Q: What surface of the target does this nanobody cover?

A: A largely hydrophobic face of strands and adjoining loops on proteasome assembly chaperone 4 from sucking lice (Anoplura), or one domain of it. All structures and outcomes here are computed predictions, not measurements.

Q: The target sequence is: MDFNKEEIKINPSTIGVYTFTTNVAERQIKFEVLKFKDSIFVWIGEKHMRVFNDLSLSTLFPKTMEPIGTKIMGDQTNLTSSNIANKLSKKLSKPVYVSFNLVDDRLTVAVVNSKLAEEIKNNPQFF

The starting nanobody is: QVQLVESGGGLVQAGGSLRLSCAASGFTFDDSIMWWYRQAPGKEREWVAAIITIGGLTWYADSVKGRFTISRDNAKNTVYLQMNSLKPEDTAVYYCNVGLFSGSSPPKQYWGQGTQVTVSA

Modelled complex:
Amino acid sequence: MDFNKEEIKINPSTIGVYTFTTNVAERQIKFEVLKFKDSIFVWIGEKHMRVFNDLSLSTLFPKTMEPIGTKIMGDQTNLTSSNIANKLSKKLSKPVYVSFNLVDDRLTVAVVNSKLAEEIKNNPQFF
Amino acid sequence: QVQLVESGGGLVQAGGSLRLSCAASGFTFDDSIMWWYRQAPGKEREWVAAIITIGGLTWYADSVKGRFTISRDNAKNTVYLQMNSLKPEDTAVYYCNVGLFSGSSPPKQYWGQGTQVTVSA
Repeated sequence: MDFNKEEIKINPSTIGVYTFTTNVAERQIKFEVLKFKDSIFVWIGEKHMRVFNDLSLSTLFPKTMEPIGTKIMGDQTNLTSSNIANKLSKKLSKPVYVSFNLVDDRLTVAVVNSKLAEEIKNNPQFF
Repeated sequence: QVQLVESGGGLVQAGGSLRLSCAASGFTFDDSIMWWYRQAPGKEREWVAAIITIGGLTWYADSVKGRFTISRDNAKNTVYLQMNSLKPEDTAVYYCNVGLFSGSSPPKQYWGQGTQVTVSA
């Protein structure tokens, strides 16, 4: 039984994670982006609150490239992460996971969408 | 074929520790989002911890933060849950879960059979 090897193999850094922030009023919003082999994962939350209460995945129909979002985890009546994932999947032409862990209001969602669009435009290599 | 096998559950006194393992096979482990969930008798299944196996990002439910640690060993295709300072309310069946996407099919969640954790007062 080799518990020490597993504990020693701790991964103290998140290699390949692209991180950025923005503000909505007084709140700091953090984004964490990871590239998978054939998809993208985006976690969105308050900078100092690491919760994971929501996840949607958007995929594209092969022939039409139309996005279809599926809620994997969280409140099935809250469509925010599915909508963000659909927009990103269509824009990036790949499947996109979105975890949205913020208070869901119109201003916050608008700022989140705007920041994502800006970052994809300016730093496309991380998407 | 996707397979998740949990182990390491048992009976432990309050304040004690257990380590759960989830051995995974049949999929590309390194690009996975994996969770531990638990289900107490008569309760809905709830997530406890999450990990992205590449890069090692982790998240925890508030009820276990500071007491539980999720980790992985990509060479062994295994996810772990180290549970310290156990309380009677941690008593549940613990399940490992993976969400997979294969580009040509809808996303799908796969579950293990579960392992019982019982914490006595």

How are the residues numbered?

A: Sequentially along each chain, without an antibody numbering scheme.

Q: What does methionine in place of the binder's Asp31, in CDR1, do?

A: It is predicted to bind far worse. Aspartate lies against target Phe36 and hydrogen-bonds to the backbone of Lys37, a bond methionine is poorly suited to make. The variant has no reliable modelled placement, so its contacts are unknown.

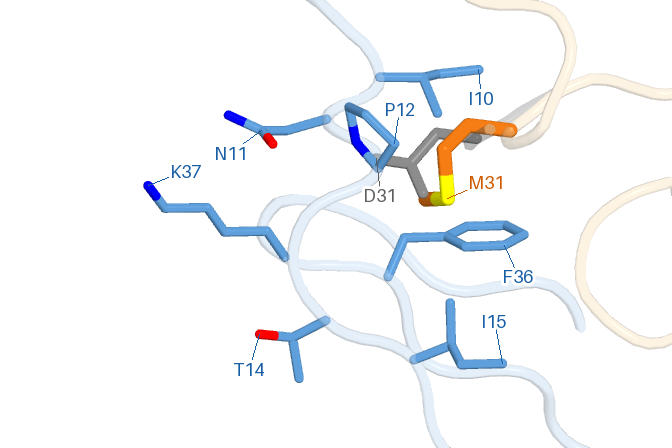
Methionine (orange) in place of Asp31 (gray), with target residues including Phe36 and Lys37 in blue. In every panel, a dashed line is a polar contact in that particular model; a bond that most other predictions lack is treated as absent in the text.

Q: And glycine in place of Leu57, in the binder's CDR2?

A: Predicted affinity falls. Leucine rests on target Val17, whereas glycine only grazes Arg50, so hydrophobic cover is probably what goes missing.

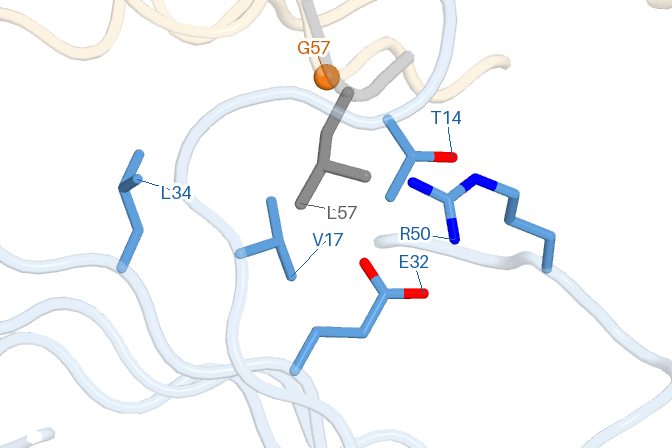
Glycine in place of binder Leu57, with target Val17, Leu34 and Arg50.

Q: What about leucine in place of Gly99, in CDR3?

A: Predicted affinity rises sharply, and this variant becomes the current lead. Glycine hardly reaches target Tyr97, while leucine settles against it, plausibly filling a gap beside the ring.

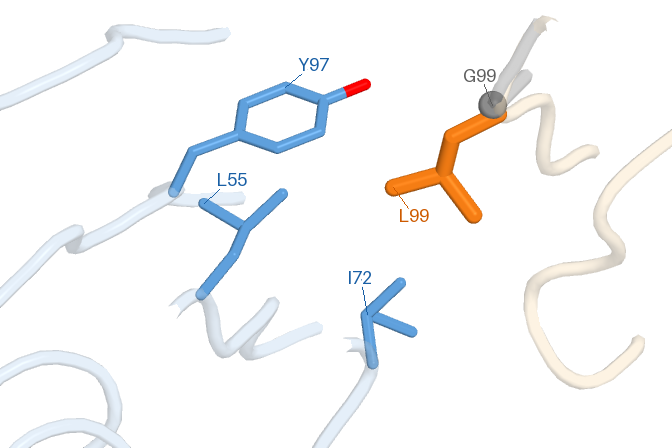
Leucine in place of Gly99, with target Leu55, Ile72 and Tyr97.

Q: How does glycine in place of CDR2's Ile52 fare?

A: It is expected to hurt badly. Isoleucine nestles among target Leu34, Phe36 and Phe41; glycine merely brushes Leu34. The binder repositions, and its Trp47 loses hydrogen bonds to target Phe52 and Asn53. Emptying a hydrophobic cluster seems to unsettle the wider interface.

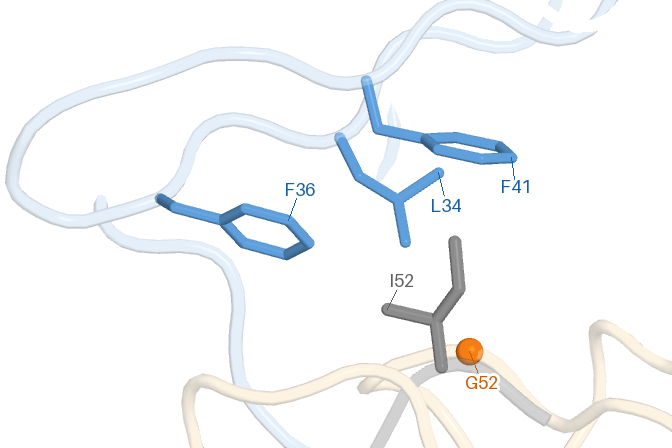
Glycine in place of Ile52, with target Leu34, Phe36 and Phe41.

Q: Suppose there is tryptophan in place of Asp31?

A: That is predicted to bind worse than the current lead. The ring keeps contact with target Phe36 and adds Tyr97, but the binder moves and its Leu99 leaves Tyr97. The added bulk may displace a more useful contact.

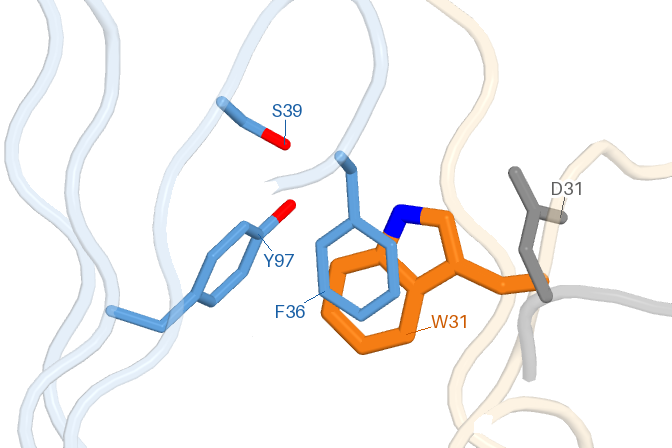
Tryptophan in place of Asp31, with the old binder overlaid on the new pose and target Phe36, Ser39 and Tyr97 drawn.

Q: And aspartate in place of Phe101, in CDR3?

A: The mutation is expected to hurt. Phenylalanine leans on target Tyr97, while aspartate only skims it and Pro95. A short, charged side chain is probably a poor partner for those rings.

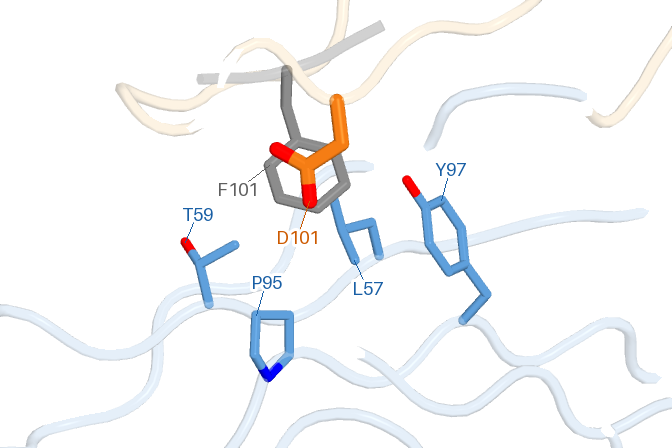
Aspartate in place of Phe101, with target Leu57, Thr59, Pro95 and Tyr97.

Q: What happens with tyrosine in place of Gly55, in CDR2?

A: It is predicted to bind better and joins Leu99 in the current lead. Glycine has no consistent target contact. Tyrosine lies along target Gly16, Val17, Leu34 and Lys35 and hydrogen-bonds to the backbones of Gly16 and Lys35. That combination of ring and hydroxyl apparently outweighs the loss of binder Trp47's hydrogen bonds and binder Leu57's contact with Val17.

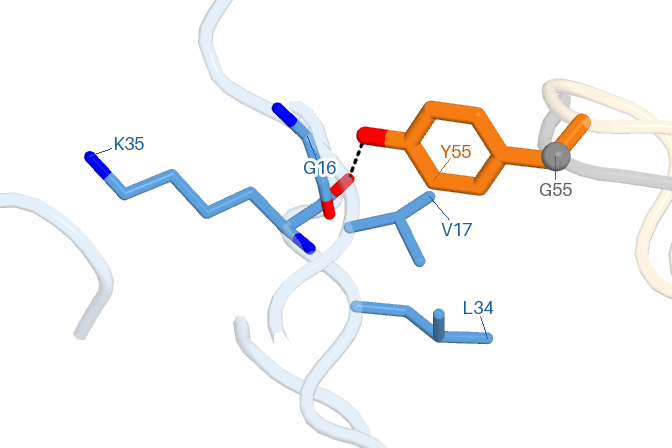
Tyrosine in place of Gly55, with target Gly16, Val17, Leu34 and Lys35.

Q: What of serine in place of Asp31?

A: Predicted affinity falls steeply. Serine still meets target Phe36 but gives up both the contact and the backbone bond with Lys37, and binder Ile33 leaves Phe36 and Tyr97. New hydrogen bonds elsewhere do not compensate. With methionine and tryptophan also faring worse, aspartate's particular reach and charge seem to matter.

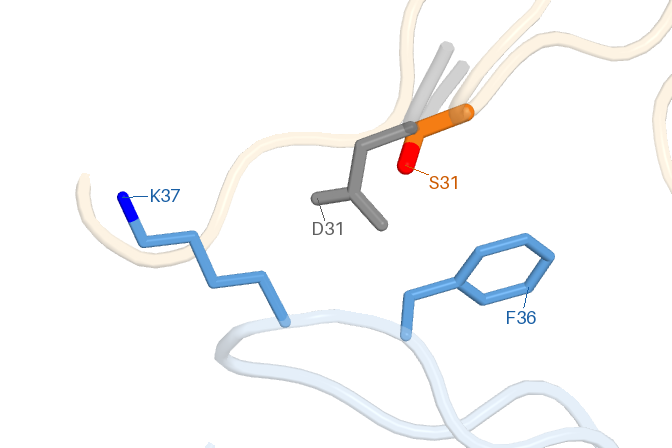
Serine in place of Asp31, with target Phe36 and Lys37.

Q: Next, isoleucine in place of Trp35, in CDR1?

A: This variant is predicted to bind much worse. Tryptophan spans target Phe52, Leu55 and Met73; isoleucine scarcely reaches Phe52 and Met73, and binder Asp31 loses its hold on Lys37. Being hydrophobic is apparently not enough here without the broad ring.

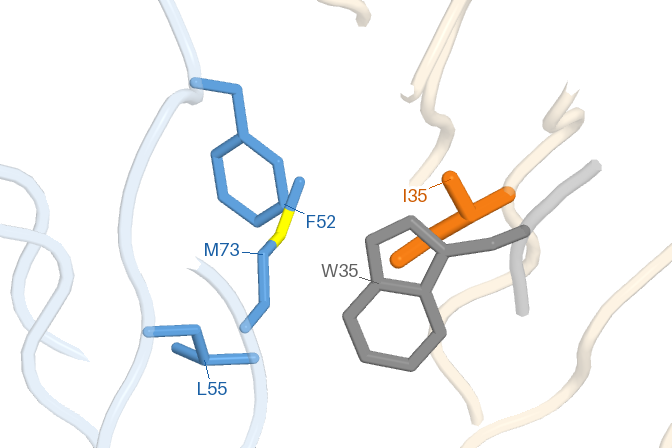
Isoleucine in place of Trp35, with target Phe52, Leu55 and Met73.

Q: How about phenylalanine in place of Ala50, in CDR2?

A: It is expected to hurt. Either residue touches target Phe52, but with the larger one, binder Trp35 loses Phe52, Ile52 loses Leu34 and Trp59 loses Phe41. The ring likely crowds its neighbours.

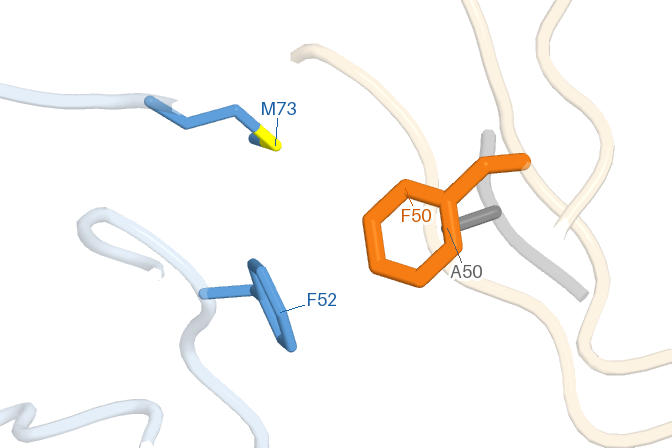
Phenylalanine in place of Ala50, with target Phe52 and Met73.

Q: And aspartate in place of Tyr55?

A: A large drop in affinity is predicted. Of tyrosine's target partners only Leu34 remains, and the backbone bonds to Gly16 and Lys35 disappear. Aspartate is presumably too short, and unlike tyrosine it cannot donate a side-chain hydrogen bond.

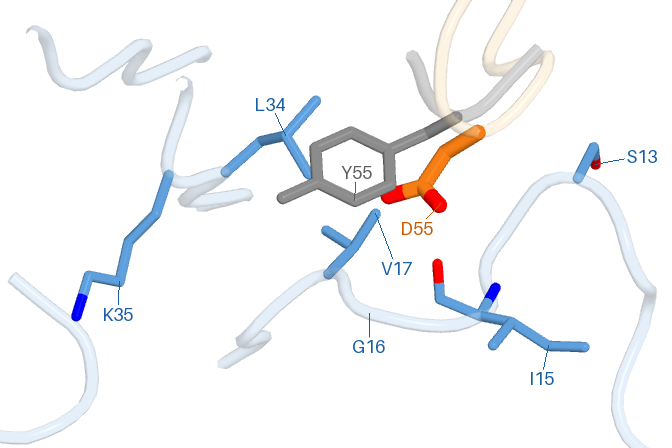
Aspartate in place of Tyr55, with target Gly16, Val17, Leu34 and Lys35.

Q: What does methionine in place of Leu99 do?

A: It is expected to hurt considerably. Leucine bridges target Ile72 and Tyr97 in the current lead, while methionine keeps only Ile72, and binder Trp35 parts from Phe52 and Met73. As glycine also suggests, a snug fit against Tyr97 seems important.

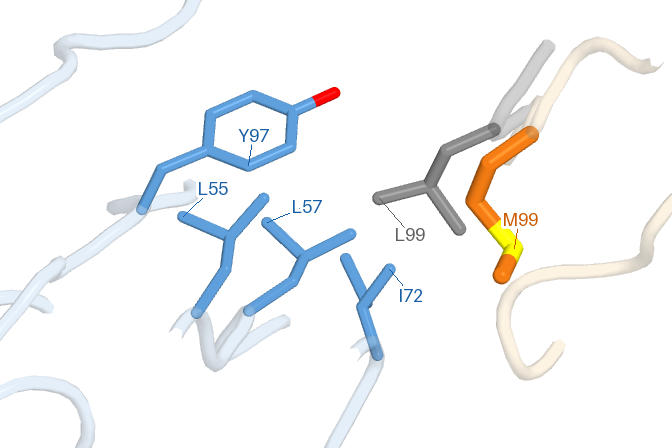
Methionine in place of Leu99, with target Leu55, Leu57, Ile72 and Tyr97.

Q: What about isoleucine in place of the binder's Leu57?

A: Predicted affinity rises, so the current lead now carries Ile57 along with Tyr55 and Leu99. Leucine at this stage touches target Leu34; isoleucine touches Val17 too, and binder Ile54 gains contact with Phe36. Branching nearer the backbone may seat the loop better.

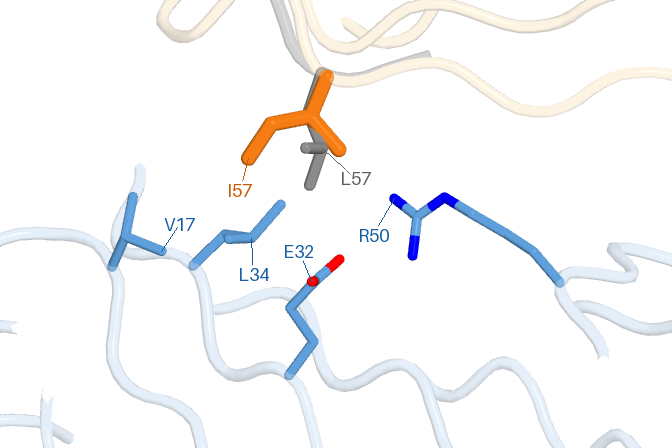
Isoleucine in place of binder Leu57, with target Val17, Glu32, Leu34 and Arg50.

Q: And aspartate in place of Gly103, in CDR3?

A: Predicted affinity is essentially unchanged, and the current lead stands. Glycine makes no lasting contact and aspartate just grazes target Pro62, suggesting a peripheral position. Binder Ile52 loses target Leu34 without evident cost.

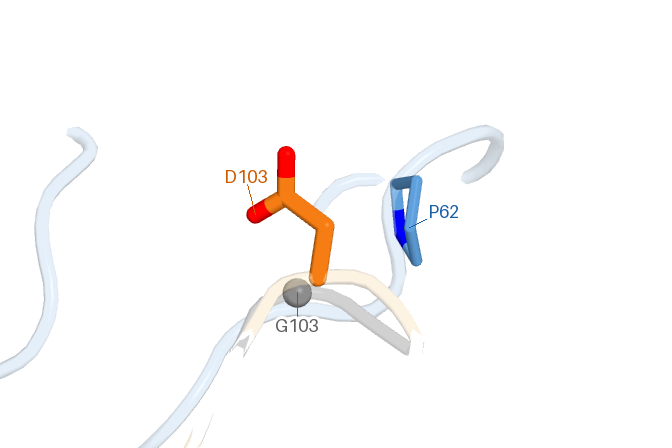
Aspartate in place of Gly103, with target Pro62.

Q: How does proline in place of Phe101 fare?

A: It is predicted to bind far worse. Phenylalanine here covers target Leu57, Thr59, Pro95 and Tyr97, while proline makes only glancing contact with Tyr97. Binder Tyr55 also loses its bond to Gly16. Like aspartate, proline probably leaves the patch uncovered, and it may constrain the loop too.

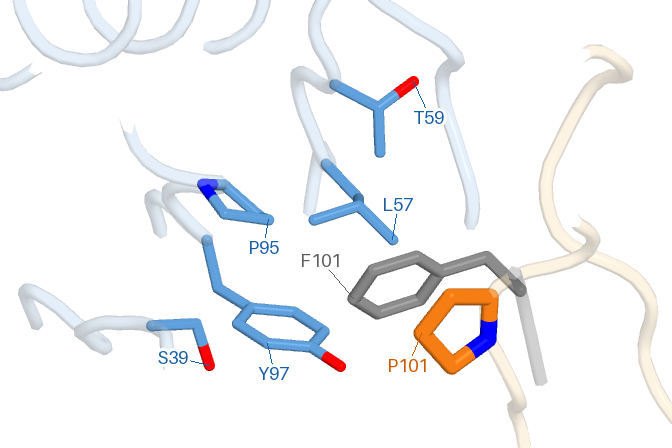
Proline in place of Phe101, with target Leu57, Thr59, Pro95 and Tyr97.

Q: And valine in place of Ile57?

A: It is predicted to bind about as well, and the current lead keeps isoleucine. Valine retains target Leu34 but not Val17, so the Val17 contact alone is unlikely to explain isoleucine's advantage over leucine. Their shared branching near the backbone may count for more.

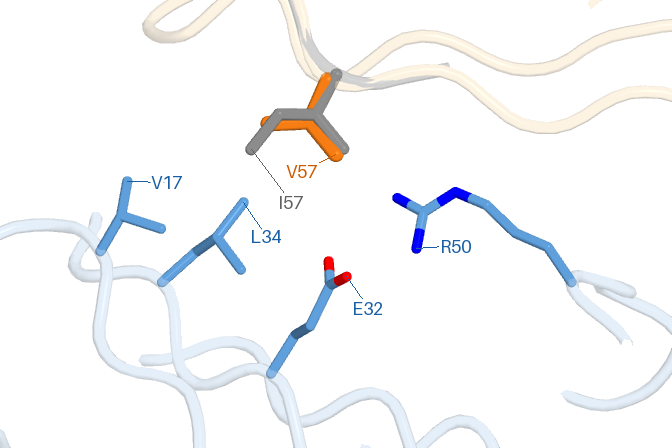
Valine in place of Ile57, with target Val17, Glu32, Leu34 and Arg50.

Q: Which design comes out best overall?

A: The one with tyrosine in place of Gly55, isoleucine in place of Leu57 and leucine in place of Gly99. It is predicted to bind far better than the starting nanobody, with a confidently modelled interface.

Its sequence is: QVQLVESGGGLVQAGGSLRLSCAASGFTFDDSIMWWYRQAPGKEREWVAAIITIYGITWYADSVKGRFTISRDNAKNTVYLQMNSLKPEDTAVYYCNVLLFSGSSPPKQYWGQGTQVTVSA

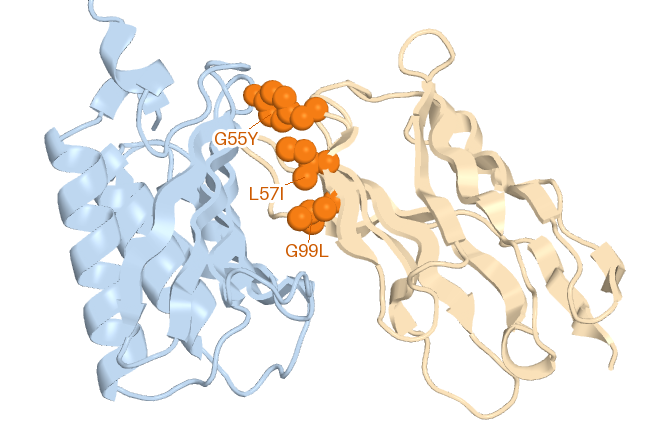
The final complex, with the target pale blue, the binder pale orange and the changed side chains as orange spheres.

Q: What does this target want from a binder?

A: The predictions favor closely fitted hydrophobic side chains across the strands. That means binder Trp35 over target Phe52, Leu55 and Met73, and binder Ile52 among Leu34, Phe36 and Phe41. Around target Tyr97, they favor leucine at binder position 99 and phenylalanine at 101. Binder Ile33, Trp47 and Trp59 also line the interface, though no variant tests them.

They also favor polar groups that reach the target's backbone: binder Asp31 at Lys37, and binder Tyr55 at Gly16 and Lys35. Binder position 57 suits isoleucine or valine beside target Leu34, position 50 does better small, and position 103 tolerates aspartate.

The changes to avoid, by these predictions, are shrinking the binder's side chains at 35, 52 or 101, stripping 57 to glycine, crowding 50, putting aspartate at 55 or 101, and assuming that a similar residue can stand in for Asp31 or Leu99.